A minibinder against a MarR family regulator

A histidine sits on one of the target's helices, offering a ring that can both lie against a side chain and take part in hydrogen bonds. Threonines and arginines follow along the same helix, and a nearby loop carries another arginine. Our target is a DNA-binding MarR family transcriptional regulator from Microbacterium, and our binder is a 75-residue miniprotein.

The target sequence: MVTPVARDKELSKALFGSSHMHAVIVAISDIDSDDFSAPQIMELTGLAASSVHTLITRLLRAGLIAKSGGLPGERTILYRREETNALEALARLGVRVAT

The starting binder: MSDAEIKAKLRARLEAYVAANPEEFEGYDDSMSGELMEIVRKLYQQFLKENPEVEDDDADMVFMFNTLDELARQL

Modelled complex:
Amino acid sequence: MVTPVARDKELSKALFGSSHMHAVIVAISDIDSDDFSAPQIMELTGLAASSVHTLITRLLRAGLIAKSGGLPGERTILYRREETNALEALARLGVRVAT
Amino acid sequence: MSDAEIKAKLRARLEAYVAANPEEFEGYDDSMSGELMEIVRKLYQQFLKENPEVEDDDADMVFMFNTLDELARQL
Repeated sequence: MVTPVARDKELSKALFGSSHMHAVIVAISDIDSDDFSAPQIMELTGLAASSVHTLITRLLRAGLIAKSGGLPGERTILYRREETNALEALARLGVRVAT
Repeated sequence: MSDAEIKAKLRARLEAYVAANPEEFEGYDDSMSGELMEIVRKLYQQFLKENPEVEDDDADMVFMFNTLDELARQL
């Protein structure tokens, strides 16, 4: 039996080589602010820091996101969306609109 | 090169980096995870350039992040 979460992991693995990449992309789409951070993604996805940062590395290499800057007195790295339309399209992969 | 050989070489690189740059890890805590990953990205790309037969693998970066986190906490 394949649950919706298991199906998403299978789709993500097939398309990105990681069962968790789609969840990270969806989390980025769900963050309302212009910038976002790894801790925000960790909170939304439940993934470990090592996994989130590795997937961020892939998104950085692809040019879909970029480093923005840190907050004053804060060590947290901020990222911004470089290709918002592409990220939105990727977030919608395999998703059907619920009524 | 075997997965065990790759991980041994990656660990050795991380150990050397920490030994050469202890000041970068003063007061290390979870808020530095982004900075930690910056180091991982740079060292891993250097390793791949030096070892072109090694394929880029997310598992290597996960290993490196967790290893560097361990080393930084031991300082």

The histidine is the target's H53, and the binder meets the site with its second and third helices and neighbouring loops. Every structure and outcome here is computed, and none is measured. Each variant is compared with the parent sequence, meaning the best design so far.

We begin with M37L, in the binder's second helix, where methionine rests against target H53. This variant is flagged as probably looser than the parent sequence. The model cannot place it reliably, so we have no new contacts to read. Perhaps branched leucine follows the ring less easily than flexible methionine.

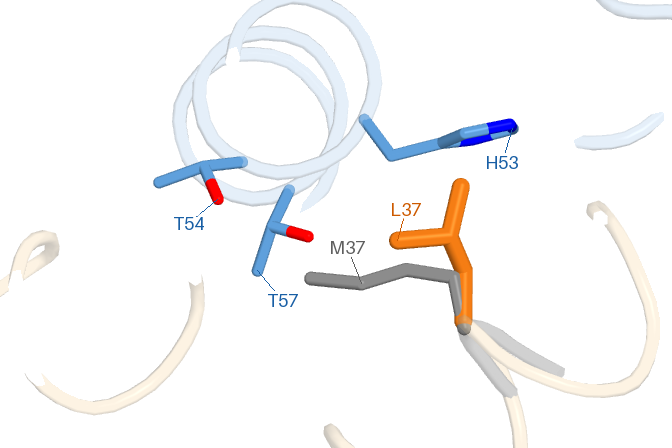
M37L laid onto the parent's pose near target H53, T54 and T57, with the old side chain gray, the new one orange and target residues blue. Dashes in these pictures mark polar contacts in a single prediction; the text follows the consensus of the predictions, so the two can differ.

Next comes S33T/E38G/M61N. The binder's S33 hydrogen-bonds to target H53, E38 forms a salt bridge with target K67, and M61 lies against target T54 and T57. With these mutations, binding is expected to decrease. No dependable pose emerges. Losing a charge pair or a nonpolar contact could each matter, but we cannot separate them.

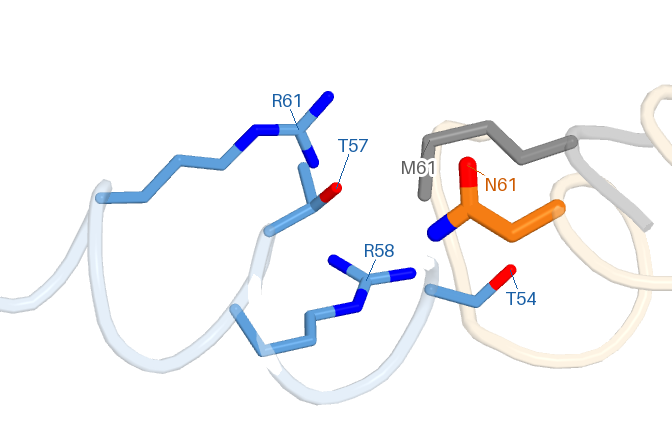
M61N laid onto the parent's pose, with target T54, T57, R58 and R61.

D56R/D57E alters the loop before the binder's third helix, where D56 pairs with target R61 and D57 grazes target R58. The interface is predicted to bind worse, and its geometry becomes uncertain. A plausible cause is the arginine, which brings positive charge to an already positive patch.

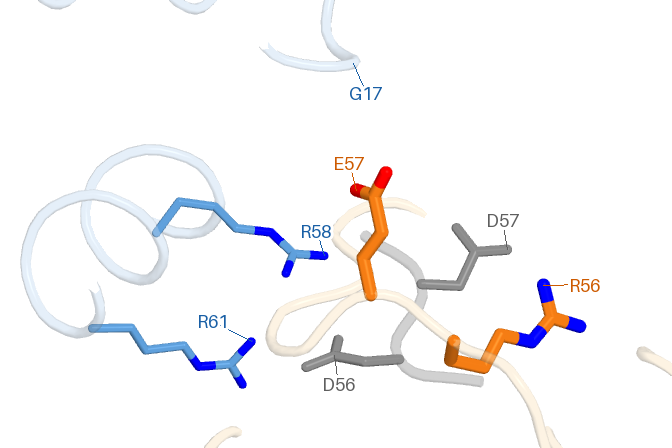
D56R/D57E overlaid on the parent's pose near target R58 and R61.

In E38A/Q45R/D58I, the binder's E38 starts out paired with target K67, Q45 brushes target R61, and D58 touches target T54 while bridging to R58. Predicted binding trails the parent's, without a trustworthy pose. Removing acids and adding an arginine probably suits this basic surface poorly.

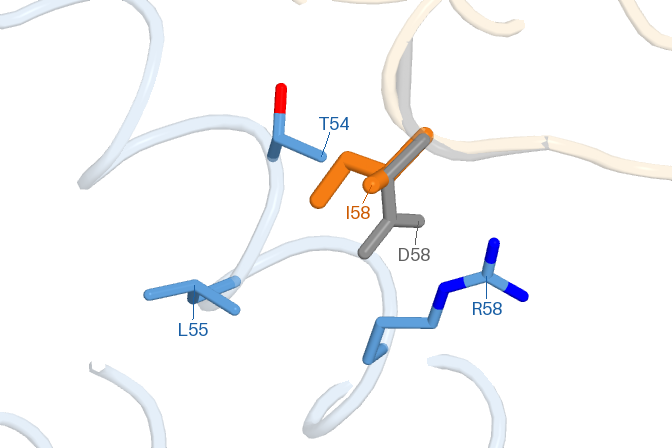
D58I overlaid on the parent's pose, with target T54, L55 and R58.

Now take M37I/R41L. The binder's M37 rests on target H53, while R41 lies along target T57 and hydrogen-bonds to it and to the H53 backbone. The prediction flags this one as probably looser. Its placement is unresolved; leucine cannot make those hydrogen bonds, though the isoleucine may be just as responsible.

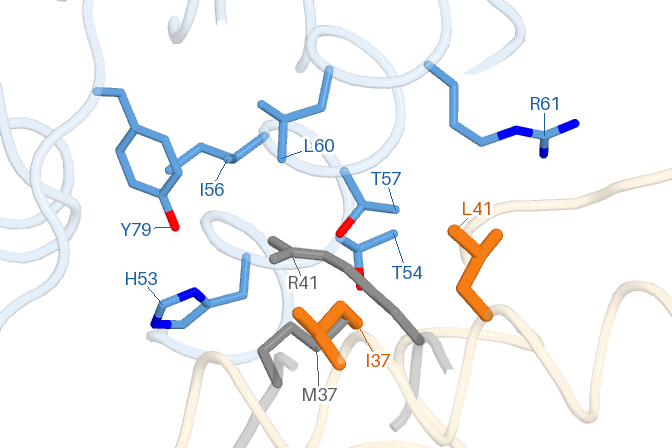
R41L and M37I near target H53, T57 and R61.

D57Y/D58N replaces the binder aspartates next to target R58, the first barely in reach and the second in a salt bridge. Binding is expected to fall, and the pose is uncertain. The bulky tyrosine or the combined loss of negative charge might explain it.

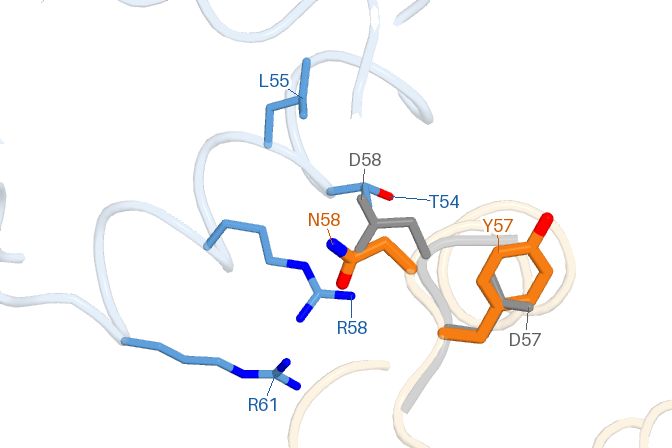
D58N and D57Y laid onto the parent's pose near target T54, R58 and R61.

Y44M changes a tyrosine in the binder's second helix that has no steady target contact. The modelled interface binds worse and cannot be placed with confidence. Contacts do not explain this, though the ring may support the binder's own fold.

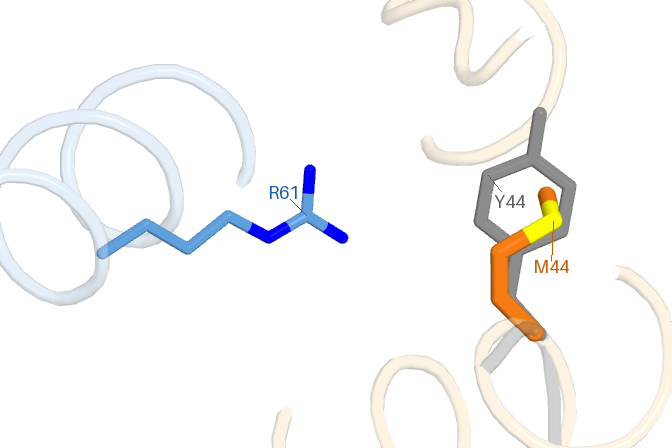
Y44M laid onto the parent's pose, with target R61.

With E26D/D56K/D58N, we change a binder glutamate that skims target R75, along with the aspartates paired with target R61 and R58. Computed binding falls behind the parent's, with no reliable pose. As with arginine at 56, a lysine facing the target's arginines is a reasonable suspect, though it is not tested alone.

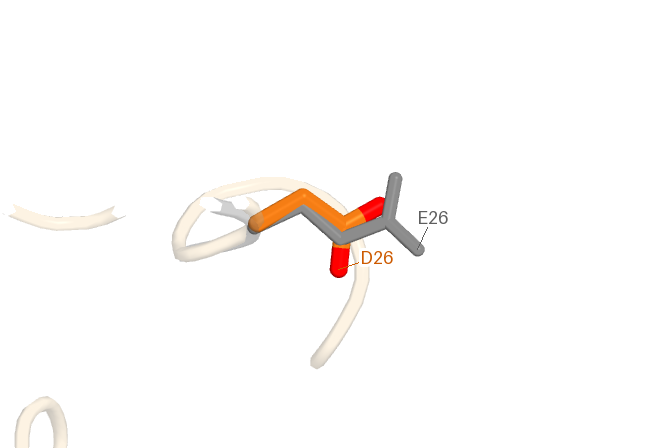
E26D overlaid on the parent's pose, with no target residue close enough to draw.

G34N adds a side chain where the binder's glycine lightly touches target H53 and I77. It is flagged as probably looser. We get no settled pose, but there may be too little room where the helix passes so close to the target.

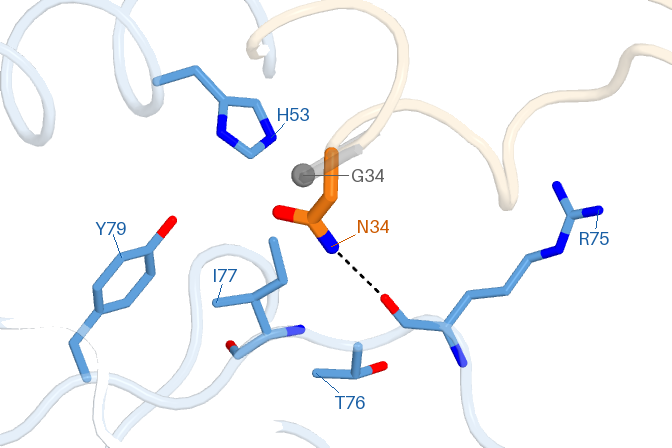
G34N among target H53, R75, I77 and Y79.

S31Q/E35F faces the target's loop, where the binder's S31 grazes R75 and T76 and its E35 leans on R75. Binding is expected to stay level. Q31 makes a backbone hydrogen bond with target T76, and binder S33 and G34 gain backbone bonds with H53. F35 only brushes target R75 and I77, so gains and losses may cancel.

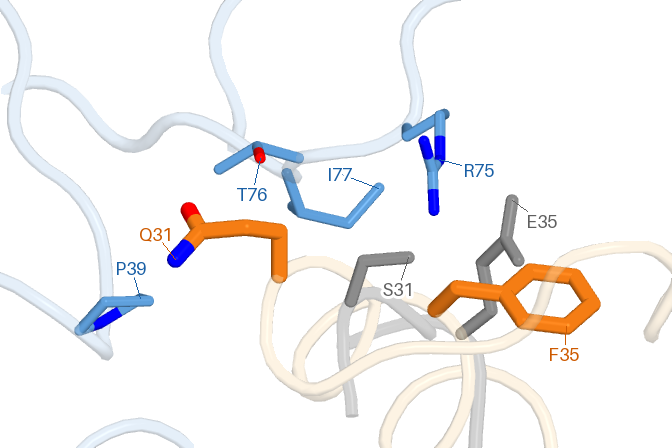
S31Q and E35F beside target R75, T76 and I77.

S31H/E35Y changes the same serine and glutamate beside target R75. The interface is predicted to bind no differently. H31 also makes a backbone bond with target T76, and binder E24 and S33 gain backbone bonds with R75 and H53, respectively. Y35 makes only glancing contact, suggesting that a ring finds little to hold here.

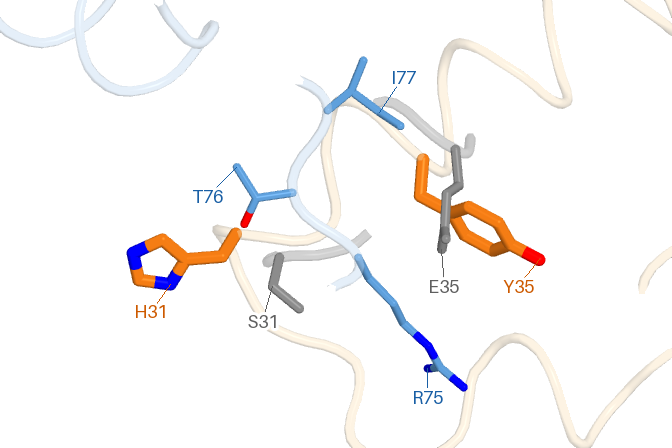
S31H and E35Y beside target R75, T76 and I77.

In E26Q/E38L, the binder's E26 is at the fringe of target R75 and its E38 is paired with target K67. Predicted binding trails the parent's, and the pose is unclear. Leucine cannot balance the lysine's charge, which is one likely explanation.

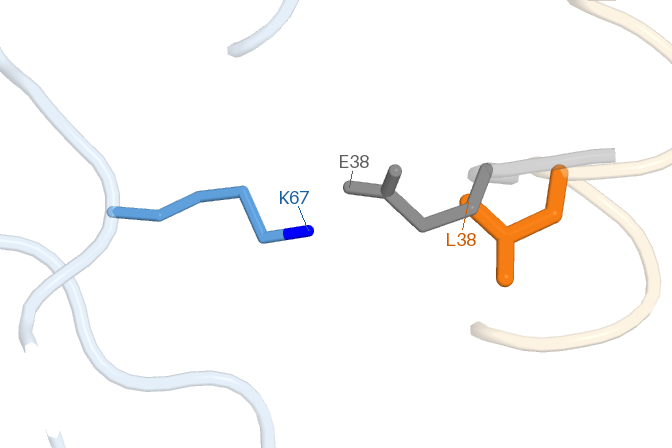
E38L next to target K67.

E35D/E38L/R41L changes the binder residues that meet target R75, K67 and T57, respectively. It is flagged as probably looser, with no credible placement. Both leucines remove polar interactions, although every replacement of E38 has company, so its individual cost remains an inference.

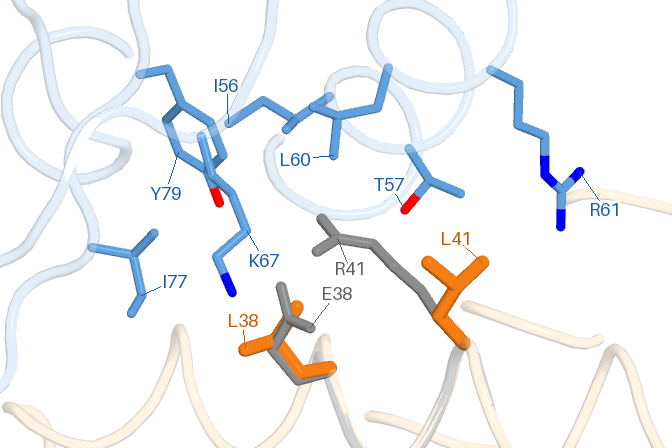
R41L and E38L laid onto the parent's pose near target T57, R61 and K67.

E26T/E35Q returns to the binder glutamates near target R75, which E26 skims and E35 rests against. Binding is expected to increase, and this becomes the parent sequence. Q35 keeps the contact and hydrogen-bonds to the R75 backbone, binder G27 gains a backbone bond with R75, and T26 remains peripheral. Glutamine can donate a hydrogen bond where glutamate cannot, which may help, but the mutations share the credit.

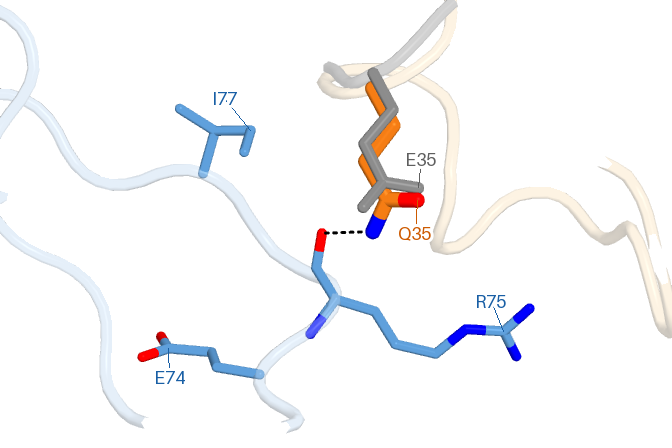
E35Q with target E74, R75 and I77.

On that background, S33Q replaces the binder serine that hydrogen-bonds to target H53. The interface is predicted to bind far better, and we carry the mutation forward. Yet Q33 only grazes target A49 and H53. Binder V62 gains contact with target T54, while E38 stops lying against K67 and R41 loses its bond to the H53 backbone. The binder may be settling differently, but these contacts do not explain so large a gain.

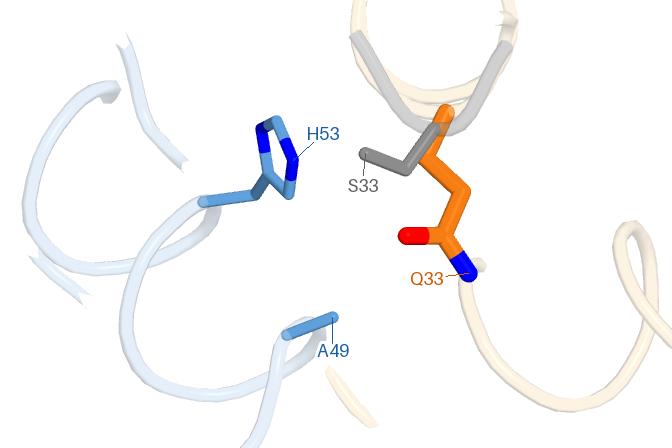
S33Q beside target A49 and H53.

Now consider R41D/Q45M/M61L. The binder's R41 hydrogen-bonds to target T57, Q45 barely reaches target R61, and M61 covers target T54 and T57. Predicted binding surpasses the parent's, giving us a new parent sequence. D41 stays against T57 and forms a salt bridge with R61, M45 lies along R61, and L61 keeps the T54 contact. Binder Q33 now rests on H53, and E38 trades contact with target I77 for K67. An acid and a nonpolar chain plausibly suit the arginine's charged tip and hydrocarbon stem, though no mutation is isolated.

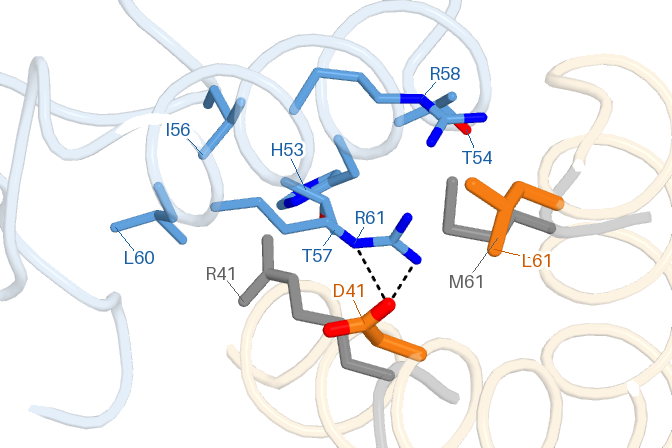
R41D and M61L near target T54, T57, R58 and R61.

Q33V changes the binder glutamine now resting on target H53. This is flagged as probably far looser, and the pose is no longer dependable. Valine branches close to the backbone and is shorter, so it may fit poorly against the ring; it is also less comfortable in a helix.

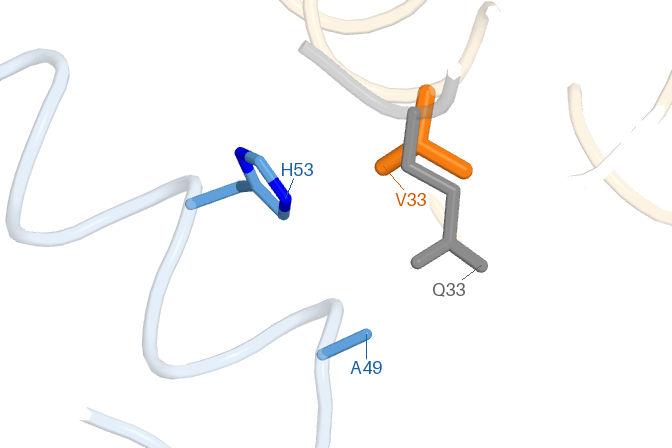
Q33V beside target A49 and H53.

In D58N/L61I, both original binder residues touch target T54, and D58 also bridges to target R58. Binding is expected to stay level, so we keep the parent. Both replacements still touch T54, and N58 hydrogen-bonds to R58. That bond seems an adequate substitute here, suggesting that D58N need not have caused the earlier losses.

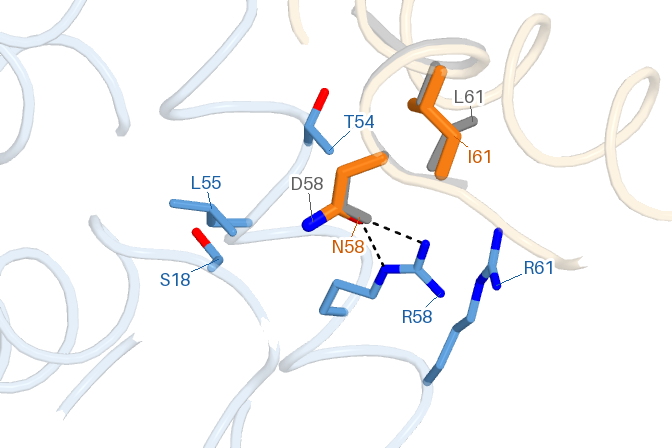
D58N and L61I with target T54, R58 and R61.

L61F puts a ring where the binder's leucine meets target T54. The modelled interface binds worse. F61 reaches target T54, T57, R58 and R61, so broader contact is no guarantee of improvement. The ring may crowd the neighbouring charge pairs.

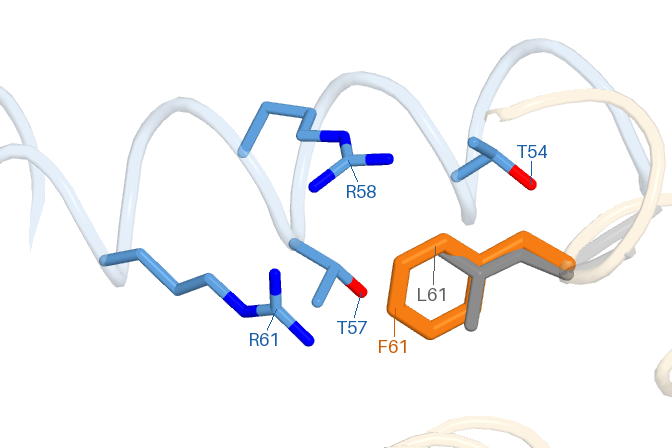
L61F among target T54, T57, R58 and R61.

The best design overall therefore carries E26T/S33Q/E35Q/R41D/Q45M/M61L. It has a confidently modelled interface and is predicted to bind far better than the start.

Its sequence: MSDAEIKAKLRARLEAYVAANPEEFTGYDDSMQGQLMEIVDKLYMQFLKENPEVEDDDADLVFMFNTLDELARQL

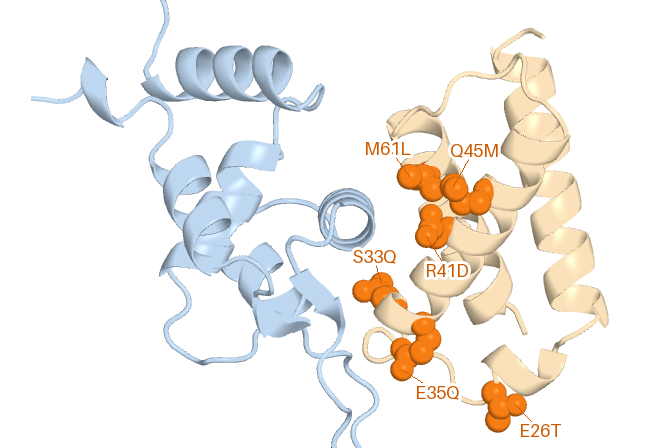
The whole final complex, with the target pale blue, the binder pale orange and side chains that differ from the start as orange spheres.

So what does this target want? Around its H53, the predictions favor glutamine at binder position 33, the largest gain, with methionine at 37 and glycine at 34. Binder F65 covers target A49, S50 and H53, and V62 meets S50, though neither is varied. Against target T54, they favor a medium-sized aliphatic side chain at 61, leucine or isoleucine.

For the target's basic residues, they favor acids on the binder: E38 for K67, D41 and D56 for R61, and D56 and D58 for R58, with asparagine apparently tolerated at 58. Binder M45 lies along R61, while Q35, G27, D29 and M32 engage the target's loop at R75. Much of this rests on combined mutations.

The predictions argue against positive charge at 56, uncharged replacements at 38, leucine at 41, branched residues at 33 or 37, asparagine at 34 and phenylalanine at 61. They also favor keeping Y44, even though it has no steady hold on the target.